# Designing a minibinder for a Rhodococcus TetR family protein

The target is a bacterial regulatory protein of the TetR family from Rhodococcus, possibly a single domain of it. Its binding site is mostly helical, mixing nonpolar side chains with serines and acidic residues.

Target sequence: MGADDRVAGGRSVERRRELVQAAAQVFVANGYANCGVADIVAALGVGHGTFYNYFTSKRDVLDAVVDRGFELIRERIVDDALGRSADLDEFFDRYRRIVDRMHELVRQEPELIRFVVFEAPSIDPVLIDRLLGVFGEFGDVAAEFLTSRVRSGDLPGAVDLEVAGEAMGSILLASAVFPLHGPATAEDLAAPLVDFLRSGIGGPVVAQP

Starting binder, 79 residues: GMTKEQAKEVVKYYLKKAFNFSEEEVEKLMEVFDDPEALSEKLDEFIEKVLKKELEVYADRAGFPGQKEIIDEIVKMVN

Nothing here is measured: all structures and outcomes are computed. Each design mutates the template, meaning the best binder so far.

## Tyrosine 13 to leucine, leucine 55 to glycine, tyrosine 58 to tryptophan

What do these mutations in helices 1 and 3 do? Predicted affinity decreases sharply, and no reliable pose emerges. In the template, Tyr13 and Tyr58 hydrogen-bond to target Asp129 and Glu166, respectively, while Leu55 touches target Ile171, Leu193 and Phe196. Glycine removes that side chain and may loosen the helix.

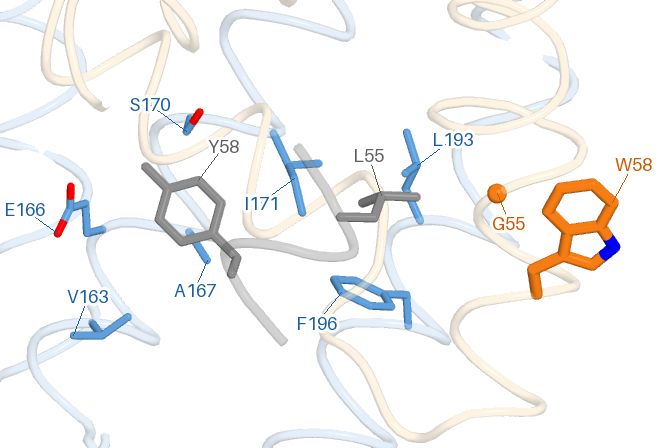
Tyrosine 58 to tryptophan and leucine 55 to glycine, overlaid on the earlier pose (old side chains gray, new orange), with target Glu166, Ile171 and Phe196 in blue. Throughout, dashed lines are the polar contacts of just the one model drawn; only those that persist from model to model count as bonds in the text.

## Lysine 17 to methionine, alanine 62 to leucine

How does this pair fare? It ranks far lower, with no dependable pose. The template's Lys17 only grazes the target, but Ala62 in helix 3 forms a backbone hydrogen bond with target Asp160. Leucine might crowd that close approach.

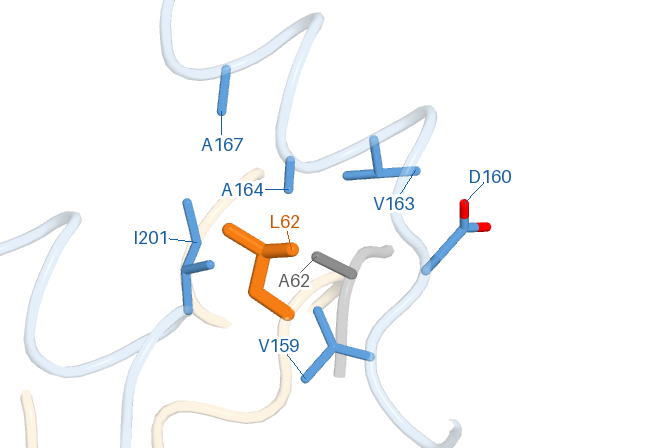
Alanine 62 to leucine, with target Asp160, Val163 and Ala164.

## Phenylalanine 19 to glutamate, leucine 51 to isoleucine, isoleucine 74 to serine

What follows from mutating three helices together? The result is expected to reduce affinity greatly, and its pose is uncertain. Originally, Phe19 brushes the target, Leu51 meets target Phe178, and Ile74 covers target Pro192, Leu193 and Phe196. Small, polar serine probably suits that greasy patch poorly.

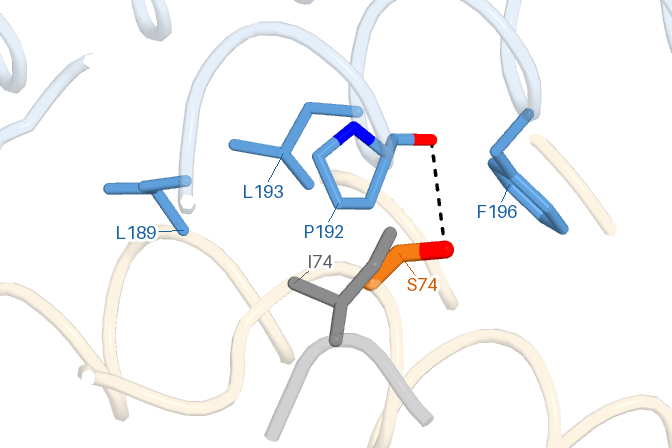
Isoleucine 74 to serine, with target Pro192, Leu193 and Phe196.

## Alanine 18 to phenylalanine, methionine 77 to lysine

What about a ring in helix 1 and a charge in helix 4? Together they are predicted to be strongly deleterious. In the template, Ala18 rests on target Leu132, and Met77 on target Asp188, Leu189 and Pro192. Crowding or a buried charge could be responsible, but no trustworthy pose shows either.

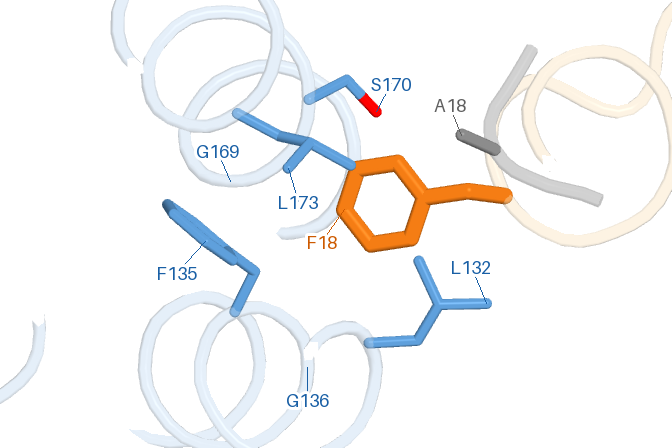
Alanine 18 to phenylalanine, with target Leu132, Phe135 and Ser170.

## Alanine 18 to phenylalanine, leucine 55 to tryptophan

And the same ring with a different partner? This design is far inferior by the score and cannot be placed reliably. Both mutations add bulk where the binder already meets the target, suggesting limited room.

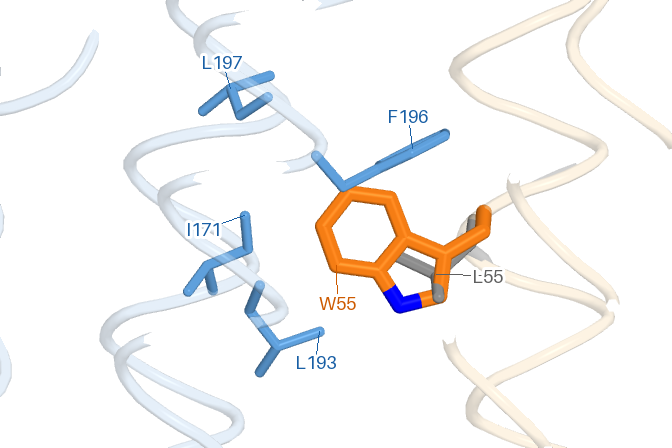
Leucine 55 to tryptophan, with target Ile171, Leu193 and Phe196.

## Glycine 1 to histidine, arginine 61 to asparagine

What happens when the N-terminus and helix 3 change? Predicted affinity decreases steeply, leaving the pose unresolved. The template's Gly1 hardly reaches the target, whereas Arg61 forms a salt bridge with target Glu166 that neutral asparagine cannot reproduce.

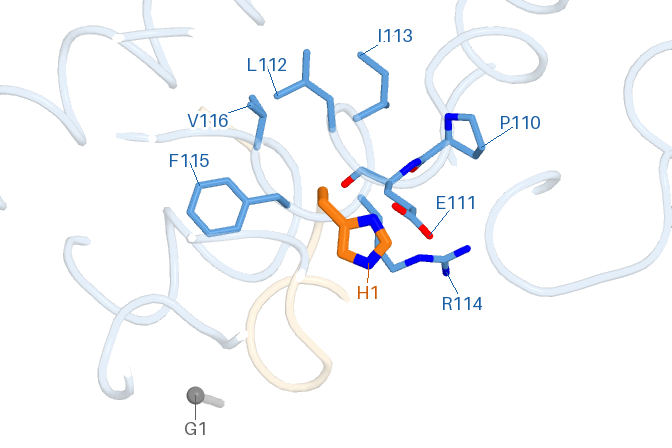
Glycine 1 to histidine, overlaid on the earlier pose, with target Pro110 through Val116.

## Leucine 55 to phenylalanine, alanine 59 to methionine

How do larger nonpolar residues in helix 3 compare? They rank far lower and yield no convincing pose. The template's Leu55 and Ala59 both touch target Phe196, so enlarging them together may overfill that space.

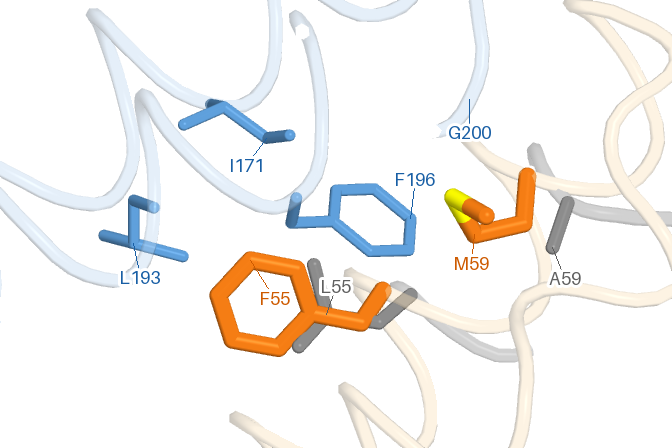
Leucine 55 to phenylalanine and alanine 59 to methionine, overlaid on the earlier pose, with target Ile171 and Phe196.

## Tyrosine 13 to methionine, isoleucine 47 to phenylalanine, methionine 77 to leucine

What does this combination do? It is expected to enhance affinity and becomes the template. Met13 gives up the hydrogen bond to target Asp129 but touches target Pro125 as well as Ile128. Phe47 keeps target Phe178 and His181, plausible partners for a ring. Leu77 keeps target Leu189 and Pro192 while leaving Asp188. Closer nonpolar matching may explain the gain, though no mutation is tested alone.

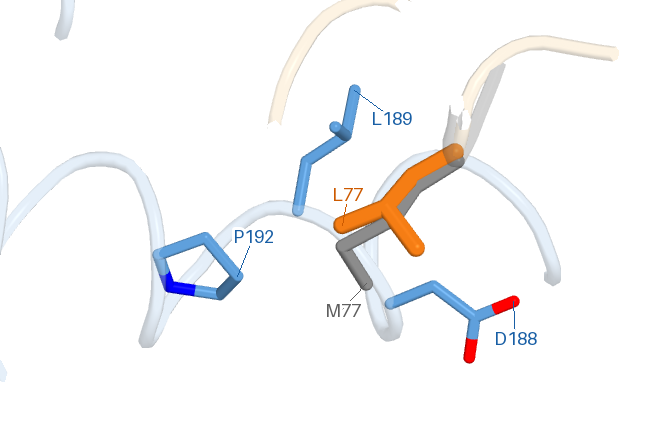
Methionine 77 to leucine, with target Asp188, Leu189 and Pro192.

## Glutamate 54 to leucine, isoleucine 70 to arginine

What if helix 3 loses a charge and helix 4 acquires one? Predicted affinity increases, and both mutations carry forward. Leu54 trades a hydrogen bond with target Ser170 for nonpolar contact with target Ile171. Arg70, long with a polar tip, still lies against target Phe196 and adds a hydrogen bond to target Ser199. Elsewhere, binder Ala18 and Phe19 engage target Ser170, and binder Val50 reaches target Phe178.

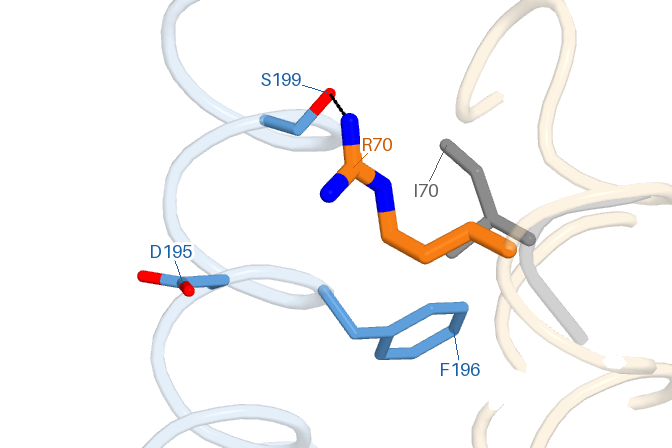
Isoleucine 70 to arginine, with target Asp195, Phe196 and Ser199.

## Leucine 54 to alanine, phenylalanine 64 to leucine

How do smaller side chains in helix 3 and the following loop fare? They rank far lower. Ala54 scarcely reaches target Ile171. Where Phe64 nestles among target Val159, Ala164, Phe196, Leu197, Gly200 and Ile201, Leu64 meets only target Ser199. Emptying that pocket is a likely cost.

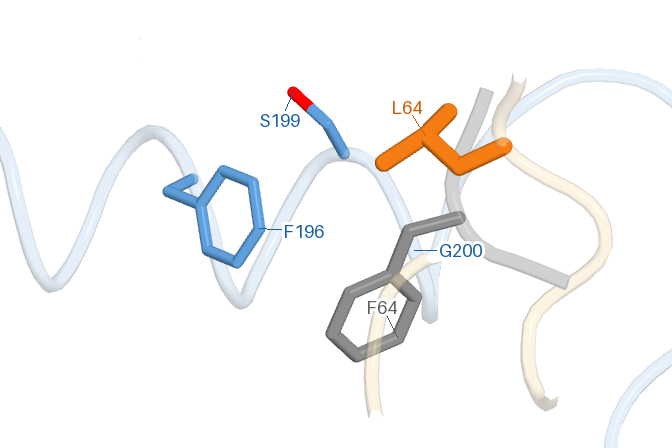
Phenylalanine 64 to leucine, the old binder overlaid on the new pose, with target Phe196, Ser199 and Gly200.

## Glutamine 67 to lysine, arginine 70 to isoleucine

What does moving the positive charge along helix 4 do? It is predicted to be highly deleterious. Both positions still touch target Phe196, and Lys67 takes over the hydrogen bond to target Ser199, so the contacts do not explain the drop.

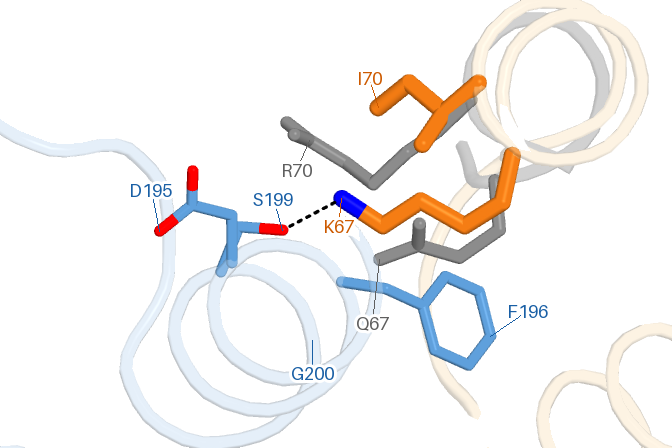
Arginine 70 to isoleucine and glutamine 67 to lysine, with target Phe196 and Ser199.

## Phenylalanine 19 to methionine, asparagine 20 to lysine

How does the end of helix 1 respond? The pair is predicted to be roughly neutral, and the template stays. Met19 contacts target Phe178 instead of Ser170 and Ala174, while Lys20 replaces a hydrogen bond to target Glu166 with a salt bridge. These exchanges may balance.

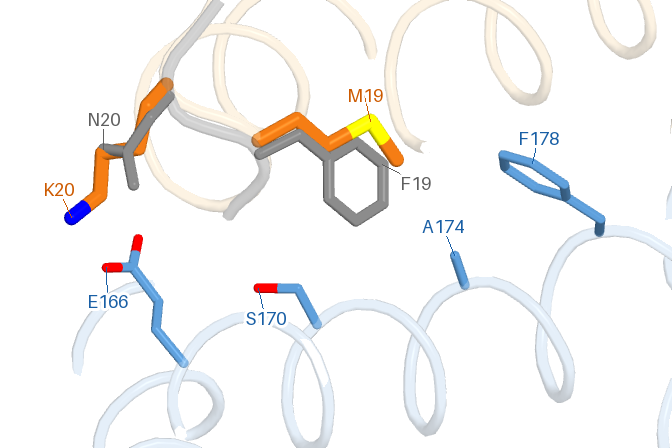
Phenylalanine 19 to methionine and asparagine 20 to lysine, with target Glu166, Ser170 and Phe178.

## Aspartate 44 to isoleucine, tyrosine 58 to leucine, phenylalanine 64 to histidine

What comes of these changes in and after helix 3? Predicted affinity decreases greatly, with no credible pose. The template's Asp44 touches target Pro183. Leu58 cannot make tyrosine's hydrogen bonds to target Glu166 and Ser170, and His64 may be too polar for its pocket.

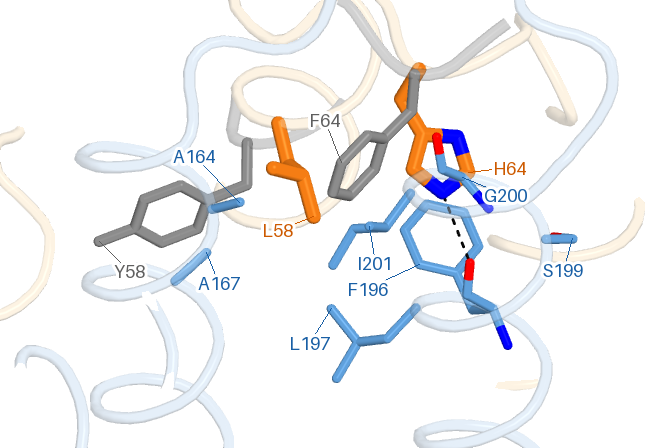
Phenylalanine 64 to histidine and tyrosine 58 to leucine, with target Ala164, Ala167 and Phe196.

## Alanine 38 to proline, glutamine 67 to methionine

Where does this loop and helix 4 pair rank? It ranks higher and becomes the template. Met67 keeps contact with target Phe196, a natural partner for methionine, and adds target Ser199. Binder Leu43 gains target His181, while binder Ala59 loses target Phe196. Position 38 makes no lasting contact before or after, though proline might stiffen its loop.

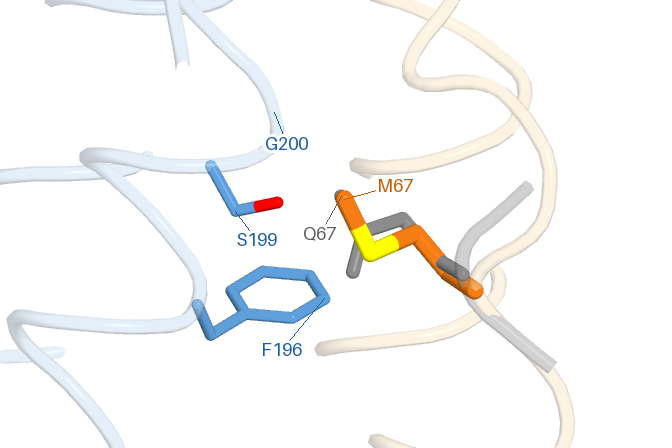
Glutamine 67 to methionine, with target Phe196, Ser199 and Gly200.

## Methionine 13 to lysine, arginine 70 to leucine, leucine 77 to methionine

What happens when these positions change again? The design is far inferior by the score. The pose shifts, and all three lose steady contact with the target, including the hydrogen bond to its Ser199. Since Met77 makes contacts in the starting binder, the other two mutations seem likelier causes.

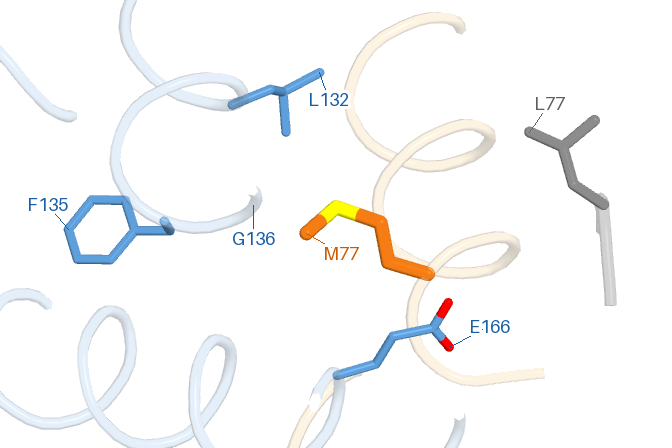
Leucine 77 to methionine, the old binder overlaid on the new pose, with target Leu132, Phe135 and Glu166.

## Alanine 62 to leucine, leucine 77 to phenylalanine

What does extra bulk in helices 3 and 4 do? It is expected to reduce affinity. Phe77 keeps leucine's partners. Leu62 adds target Ala164 but loses the backbone hydrogen bond to target Asp160, and binder Phe64 loses target Ala164 and Leu197. Both designs containing Leu62 rank lower, consistent with crowding.

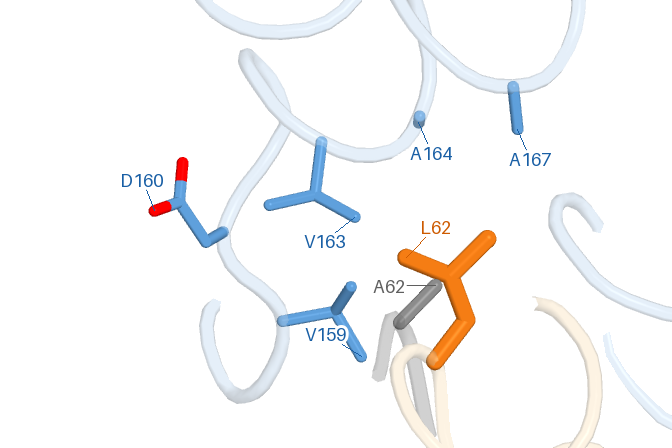
Alanine 62 to leucine, with target Val159, Asp160 and Ala164.

## What this target wants from a binder

The best design carries Met13, Pro38, Phe47, Leu54, Met67, Arg70 and Leu77. It ranks far above the start, with a confidently predicted interface.

Final sequence: GMTKEQAKEVVKMYLKKAFNFSEEEVEKLMEVFDDPEPLSEKLDEFFEKVLKKLLEVYADRAGFPGMKERIDEIVKLVN

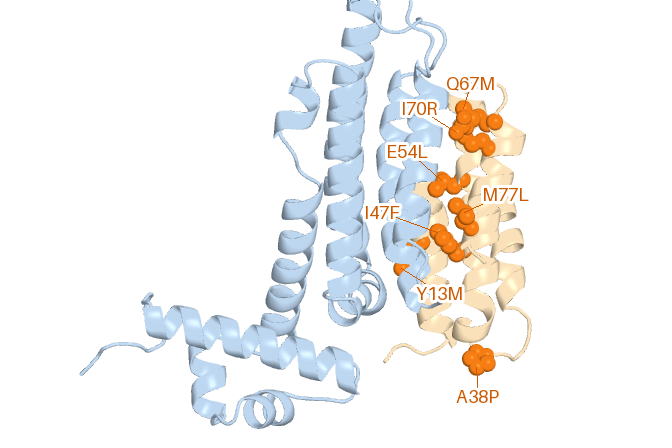
The final complex, with the target pale blue, the binder pale orange and side chains that differ from the start as orange spheres.

The predictions favor broad nonpolar coverage, although mutations always come in groups, so individual preferences remain inferences. Binder Leu55, Met67, Ile71 and Ile74 surround target Phe196, and aromatic Phe64 fills the adjacent pocket. Binder Met13, Phe47, Leu54 and Leu77 extend that coverage to target Ile128, Phe178, Ile171 and Leu189, respectively.

They also favor keeping specific polar contacts: binder Tyr58 and Arg61 with target Glu166, binder Arg70 with target Ser199, and the backbone of a small residue at binder position 62 with target Asp160.

On the binder, the predictions argue against extra bulk at 18, 55 and 62, smaller side chains at 54, 55, 64 and 74, and lysine at 13, 67 or 77.